# Designing a minibinder for a CDGSH iron-binding domain

A tryptophan on an arginine-rich loop is the landmark of this site, which lies on an iron-binding zinc finger CDGSH-type domain-containing protein from Bacteroidota. All structures and outcomes here are computed, not measured.

Target sequence: MAKTKEYTNGEVTIVWKPESCIHSGICVKGLPQVFRPRVRPWLRIDKATTQELINQVNQCPSGALSFYMNAEVKKVSADIKTKVEVLEKGPLLVFGALKVVHKDGTTDLKSKTTAFCRCGGSNNKPYCDGSHVKIDFKG

Starting binder: SNFSSELLKDPEMQFYVGMFLNHYREYAKKVGGSKEEILDETIKLYKKDFGVDASEDKKDLLKIVKQL

In silico complex, binder last:
């Protein structure tokens, strides 16, 4: 499991990938008020301006430190309205209101959460009916 | 000891220890002496270079460098 840590001041988020860190100390030397070994949290994002943080993070030699602007990610998140969760050995869960259009043109209006068959065994296709358990679906 | 096995799994602690070990290794290339003598000087240089006082961790750091 890749372990990343995130630190934010509301405007910028710094991403730290410990597995990529070569422990150069360039960040500690450049912004010692922000990057503090032995102290928790080691990264005090509120101790420098966003521009100072970006400039220093860009100097990380291994790329273990990186950043993104929160407004840019917020714009992407606002565009993604629909959550789909793929259950291990089970259905697709689609969250929220949706309109399901069947091949004959008829429609179903769904609210909250809708489970779609992944196993192929449902007797109520396209919807899950629990057949994935009965047939021991491995997906 | 200050370095429990669970604390050493923490990425922020690994960062601290990793930076210290890099400093130790660089100094050890330049000088001779026992590992403890090199460690004592590394603690001084680490504080000078990074503003971090590693002296309270000396016993645990010594255990680590003896396994290098």
């Amino acid at each position: 499991m890749a372990k990343t840590k995130e630190y934010t001041n509301g405007e910028v988020t710094i991403v730290w990938k410990p597995e990529s860190c070569i422990h150069s100390g360039i960040c500690v030397k450049g912004l010692p008020q922000v990057f503090r070994p032995r102290v928790r949290p080691w990264l005090r994002i509120d101790k420098a301006t966003t521009q100072e943080l970006i400039n220093q993070v860009n100097q990380c030699p291994s790329g273990a430190l990186s950043f993104y602007m929160n407004a840019e990610v917020k714009k992407v998140s606002a565009d993604i309205k629909t959550k789909v969760e793929v259950l291990e050995k089970g259905p697709l869960l689609v969250f929220g209101a949706l309109k399901v259009v069947h091949k004959d043109g008829t429609t179903d209006l769904k609210s909250k959460t809708t489970a779609f068959c992944r196993c192929g065994g449902s007797n109520n296709k396209p919807y899950c009916d629990g057949s994935h358990v009965k047939i021991d679906f491995k997906g | 000891s200050n370095f429990s096995s669970e604390l050493l799994k923490d990425p922020e602690m690994q960062f601290y220890v990793g930076m210290f070990l890099n400093h130790y290794r660089e100094y050890a290339k330049k000088v001779g002496g026992s590992k403890e003598e090199i460690l004592d000087e590394t603690i001084k240089l680490y504080k000078k270079d990074f503003g971090v006082d590693a002296s309270e961790d000396k016993k645990d750091l010594l255990k680590i460098v003896k396994q290098l």

Mutations are always in the binder. Each step modifies the best design so far, called the reference, and is compared with it.

## E12D + Y46K + V52F

E12 forms a salt bridge with target K5, hydrogen-bonds to Y7 and the W42 backbone, and packs against W42. V52 rests on target P37, which Y46 grazes. How do these mutations alter recognition?

Predicted recognition worsens sharply, with no reliable pose. Aspartate may fall short of glutamate's partners, or the changes beside target P37 may disturb packing.

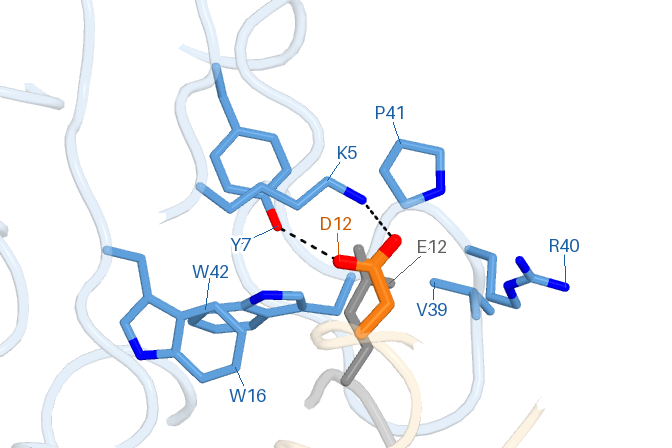
E12D near target K5, Y7 and W42, with the old side chain gray, the new one orange and target residues blue. In every panel, a dashed line is a polar contact in that particular model; the discussion ignores those that don't recur across predictions.

## Y16F + F50L

Y16 lies against target P37 and R38, and F50 covers target G25, V28 and K29. Would this pair tighten or loosen the grip?

Loosen it, the model predicts. F16 keeps its contacts, but L50 reaches only target V28. Binder M19 also loses target P37, and N22 its bond to target I22. Leucine probably covers too little surface.

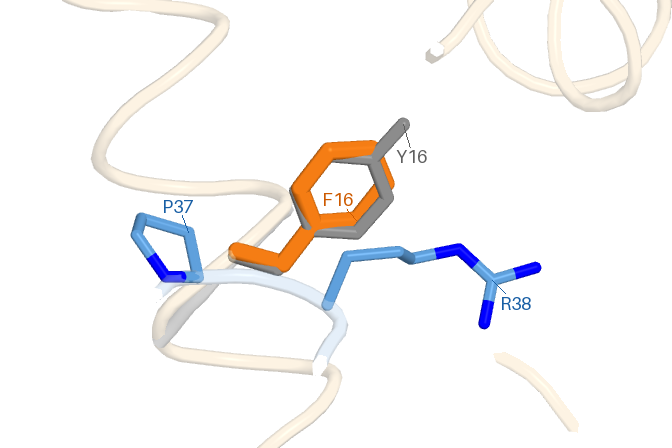
Y16F beside target P37 and R38.

## L7E + E12Y + M19Q

L7 brushes target R40, E12 engages K5, Y7 and W42, and M19 packs against H23, G25, V28 and P37. What happens to affinity?

Predicted affinity falls steeply, and no dependable complex emerges. A polar glutamine may suit M19's largely nonpolar patch poorly, though the other mutations could contribute.

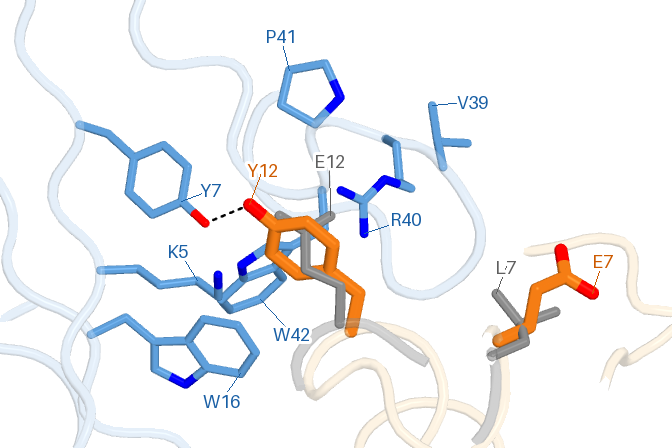
E12Y + L7E near target K5, R40 and W42.

## D10P + F15V + D57P

D10 and D57 pair with target R40 and R38, respectively. F15 nestles among target W16, C21, V28, P37 and W42. How does recognition respond?

It is predicted to be far worse, with placement uncertain. The prolines remove the arginines' charge partners, and valine likely underfills the pocket.

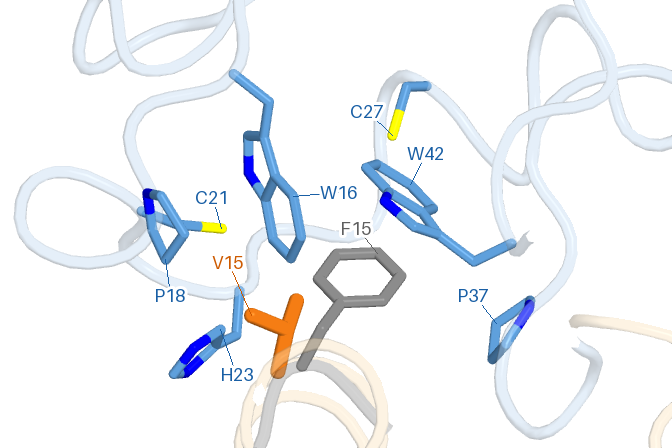
F15V overlaid on the reference pose, near target W16, P37 and W42.

## M19K + N22T + D57F

M19 covers the patch around target V28, N22 hydrogen-bonds to the backbone of target I22 and H23, and D57 pairs with R38. Is the grip tighter or looser?

Much looser in the prediction, which yields no trustworthy pose. Burying lysine's charge, shortening N22's reach and removing an acid could each be costly.

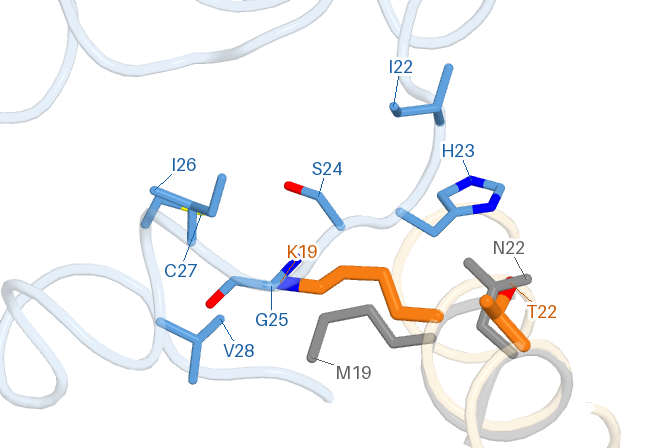
M19K + N22T overlaid on the reference pose, near target I22, H23 and V28.

## E12L + Y16Q + Y46F

E12 bonds to target K5, Y7 and W42, while Y16 contacts P37 and R38 and Y46 skims P37. What does this set do to affinity?

Computed affinity drops greatly, and the binder finds no convincing position. Losing Y16's ring along with E12's polar bonds may be too much.

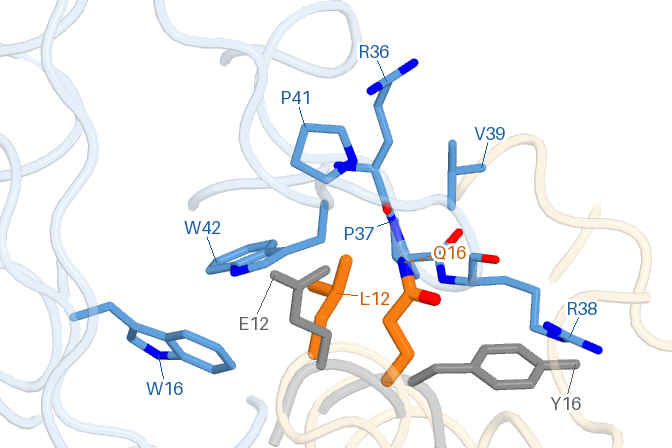
E12L + Y16Q overlaid on the reference pose, near target P37, R38 and W42.

## E12V + K30R

E12 holds target K5, Y7 and W42, whereas K30 has no steady target contact. How does this pair alter recognition?

Predicted recognition improves, and this becomes the reference. V12 packs against target W16, P37, R40 and W42, while R30 stays clear of the target. F15 gains target H23 and C27, although M19 loses P37. Compact nonpolar packing may replace the polar bonds, but K30R could share the credit.

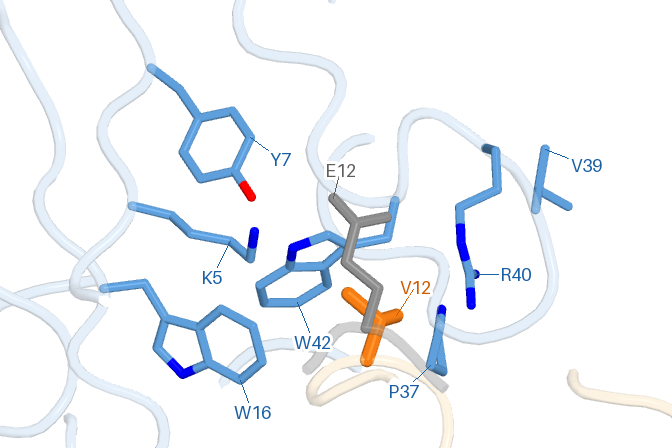
E12V near target W16, P37, R40 and W42.

## V12E + I38L + Y46F

V12 sits against target W16, P37, R40 and W42. Neither I38 nor Y46 steadily touches the target. Would these mutations tighten or loosen the grip?

Tighten it, by prediction, making this the new reference, with R30 retained. E12 bridges target K5 and R40, bonds to the W42 backbone and packs against W42. M19 regains target P37, while F15 loses C27. Glutamate plausibly suits its basic neighbours, though L38 and F46, still making no target contact, may help the fold.

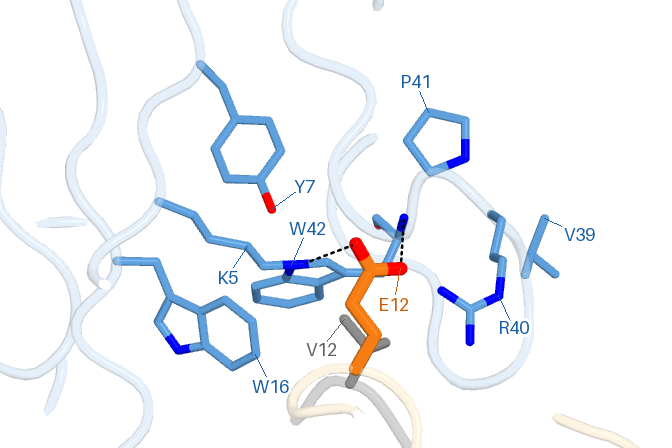
V12E near target K5, R40 and W42.

## K29R + E56K

Neither binder K29 nor E56 makes steady target contact. What becomes of affinity?

Predicted affinity stays about level, so the reference stands. The new side chains also miss the target, and E12 loses its bridge to target R40 at no evident cost.

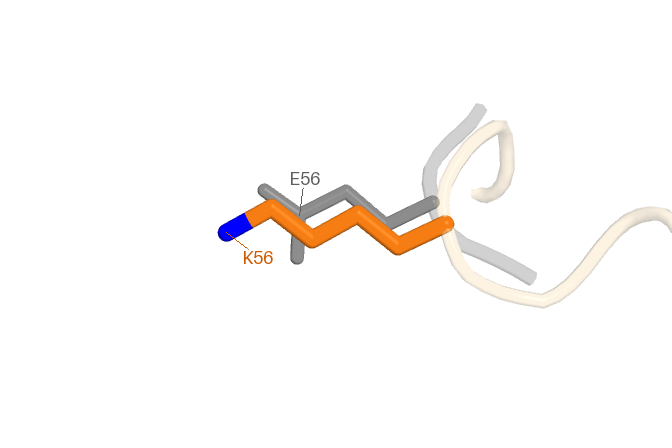
E56K, with no target residue near enough to draw.

## K29R + K58R

Both binder lysines lie outside the interface. How do arginines there alter recognition?

Recognition is essentially unchanged in the model, and neither is kept. They make no steady target contact. E12 again loses its bridge to target R40, suggesting that this bond is dispensable.

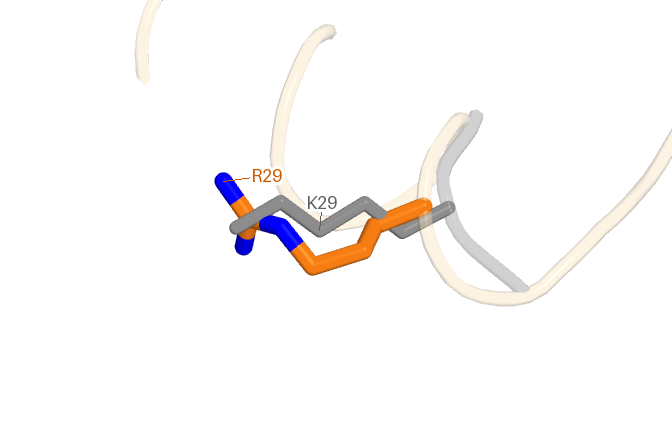
Binder K29R, with no target residue near enough to draw.

## S55T + K66L + L68Q

None of these residues steadily touches the target. Does the grip tighten or loosen?

The predicted grip loosens drastically, leaving no credible pose. Interface contacts do not explain this, though the binder's own fold may be disturbed.

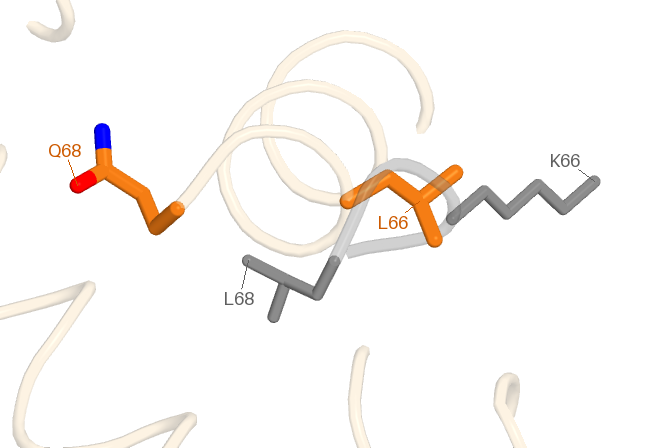
L68Q + K66L overlaid on the reference pose, with no target residue near enough to draw.

## D10Y + F15Y + N22S

D10 pairs with target R40, F15 fills the pocket by W16 and W42, and N22 bonds to the I22 and H23 backbone. Where does affinity go?

Far down, in the prediction, with no settled pose. The pocket may not accommodate a hydroxyl, but a charge is also removed and serine may not reach the target backbone.

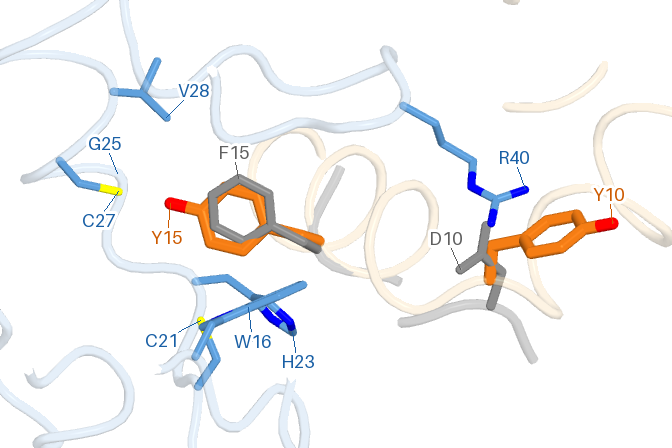
F15Y + D10Y near target W16, C21, H23 and R40.

## Y16E + V52Y

Y16 contacts target P37 and R38, and V52 also touches P37. What does the pair do to recognition?

Modelled recognition becomes much worse. E16 gains a salt bridge to target R38 but leaves P37, while Y52 spreads over R36, P37 and R38. E12 loses its bonds to target R40 and the W42 backbone, and M13 loses R38. The new contacts apparently cannot make up for the disturbed fit along this loop.

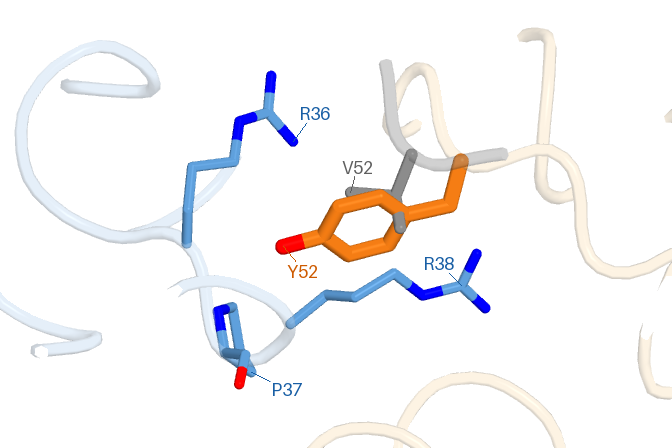
V52Y beside target R36, P37 and R38.

## F15R + Y16F + D57N

F15 occupies the pocket by target W16 and W42, Y16 rests on P37 and R38, and D57 pairs with R38. Would the grip be tighter or looser?

Far looser, by prediction, with no reliable placement. A charged arginine in the nonpolar pocket is the likeliest problem, though D57N also removes an acid.

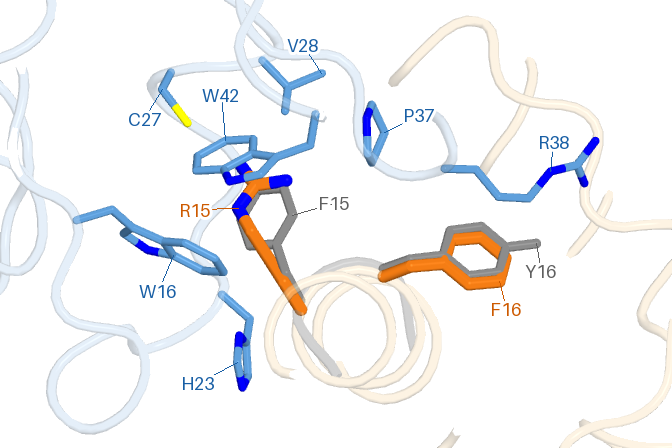
F15R + Y16F near target W16, P37, R38 and W42.

## P11A + E12L + F50R

P11 lies on target W16 and P18, E12 engages K5, R40 and W42, and F50 covers G25, V28 and K29. What is the effect on affinity?

A large predicted fall. A11 keeps only target P18, L12 packs against P37, R40 and W42 without polar bonds, and Y16 loses P37. R50 keeps its packing and bonds to the target's S24 and G25 backbone, but sits close to target K29. Repulsion between these positive charges may compound the losses.

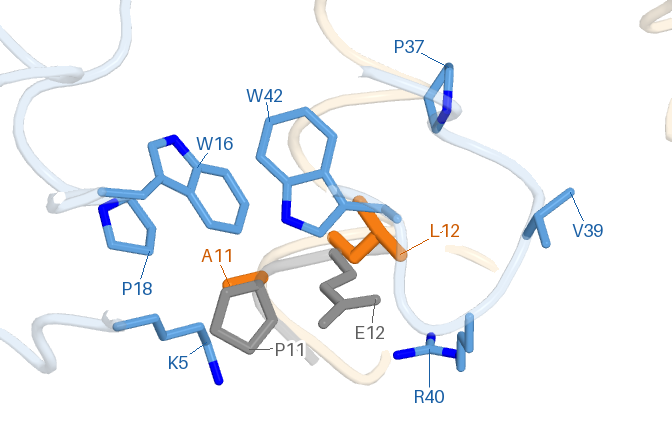
E12L + P11A near target W16, P18, R40 and W42.

## D10E + Q14R

D10 pairs with target R40, and Q14 just reaches H23. How does recognition change?

Predicted recognition worsens. E10 keeps the salt bridge and R14 still only grazes target H23. E12 gains packing against target W16 but loses its bonds to R40 and the W42 backbone. The longer acid may nudge E12 aside.

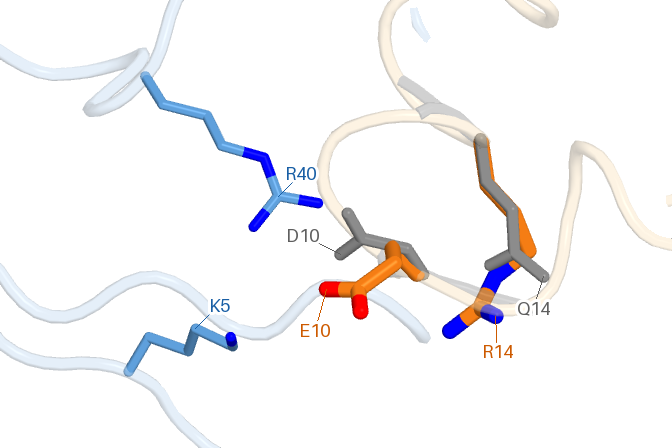
D10E + Q14R near target K5 and R40.

## P11D + F50Y + L62F

P11 rests on target W16 and P18, F50 covers G25, V28 and K29, and L62 is outside the interface. Do these mutations tighten or loosen the grip?

They are expected to loosen it. D11 keeps its packing and bridges target K3 and K5, while E12 gains a bond to Y7 but loses its bridges to K5 and R40. Y50 retains its contacts, and F62 makes none. The neighbouring acids may compete for target K5.

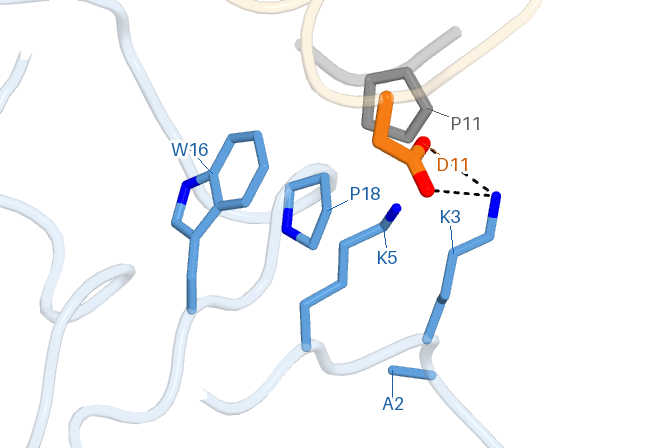
P11D near target K3, K5, W16 and P18.

## D10S + P11A + D49Y

D10 pairs with target R40, P11 contacts W16 and P18, and D49's backbone hydrogen-bonds to target K29. What happens to affinity?

Predicted affinity plunges, and the pose is uncertain. Removing acids near basic target residues may hurt, as may losing proline's ring at the start of the binder's second helix.

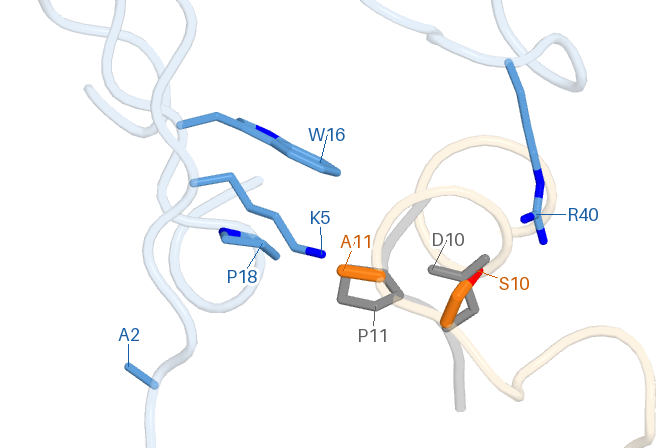
P11A + D10S near target W16, P18 and R40.

## G18H + M19I + D57E

G18 skims target H23, M19 spans H23, G25, V28 and P37, and D57 pairs with R38. How is recognition altered?

It is predicted to worsen greatly. H18 packs against target H23, I19 loses that contact, and E57 keeps the R38 bridge. N22 loses its bond to target I22, M13 loses R38, and E12 shifts from R40 toward Y7 and P41. Added bulk and branching may displace the helix.

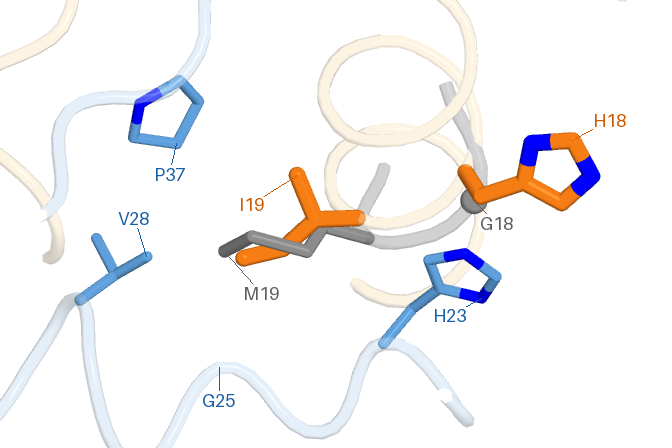
M19I + G18H near target H23, G25, V28 and P37.

## The resulting design

The best design comes from V12E + I38L + Y46F and is predicted to bind far better than the start, in a confidently modelled complex. Its net mutations are K30R + I38L + Y46F. None steadily touches the target, so they may act by supporting the binder's fold.

Final binder: SNFSSELLKDPEMQFYVGMFLNHYREYAKRVGGSKEELLDETIKLFKKDFGVDASEDKKDLLKIVKQL

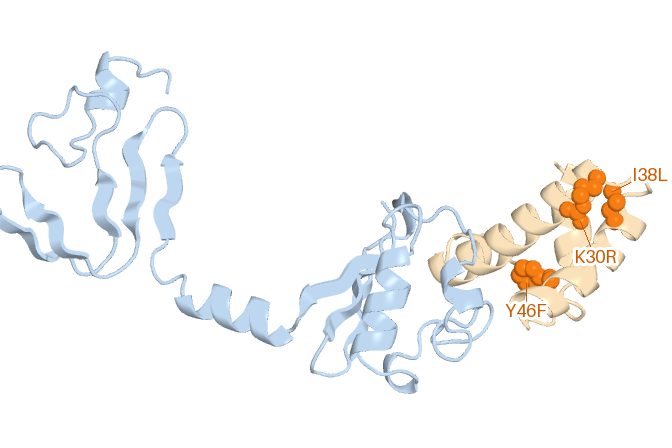
The final complex, with the target pale blue, the binder pale orange and side chains differing from the start as orange spheres.

## What this target wants

The predictions favor a nonpolar core carried mainly by the binder's second helix. That means phenylalanine at 15 among target W16, V28, P37 and W42, flexible methionine at 19, and aromatic rings at 16, over target P37 and R38, and at 50, over target G25, V28 and K29. Binder P11, M13 and V52 complete the packing.

At the rim, they favor aspartates at 10 and 57 for target R40 and R38, and asparagine at 22 for the target's I22 and H23 backbone. Glutamate at 12 suits target K5 and W42, although valine also appears in an improved design.

Because mutations come in groups, individual effects remain inferences. Still, the predictions argue against charging or shrinking the core, stripping the rim's acids, crowding the helix near target H23, or adding salt bridges at the expense of the existing fit.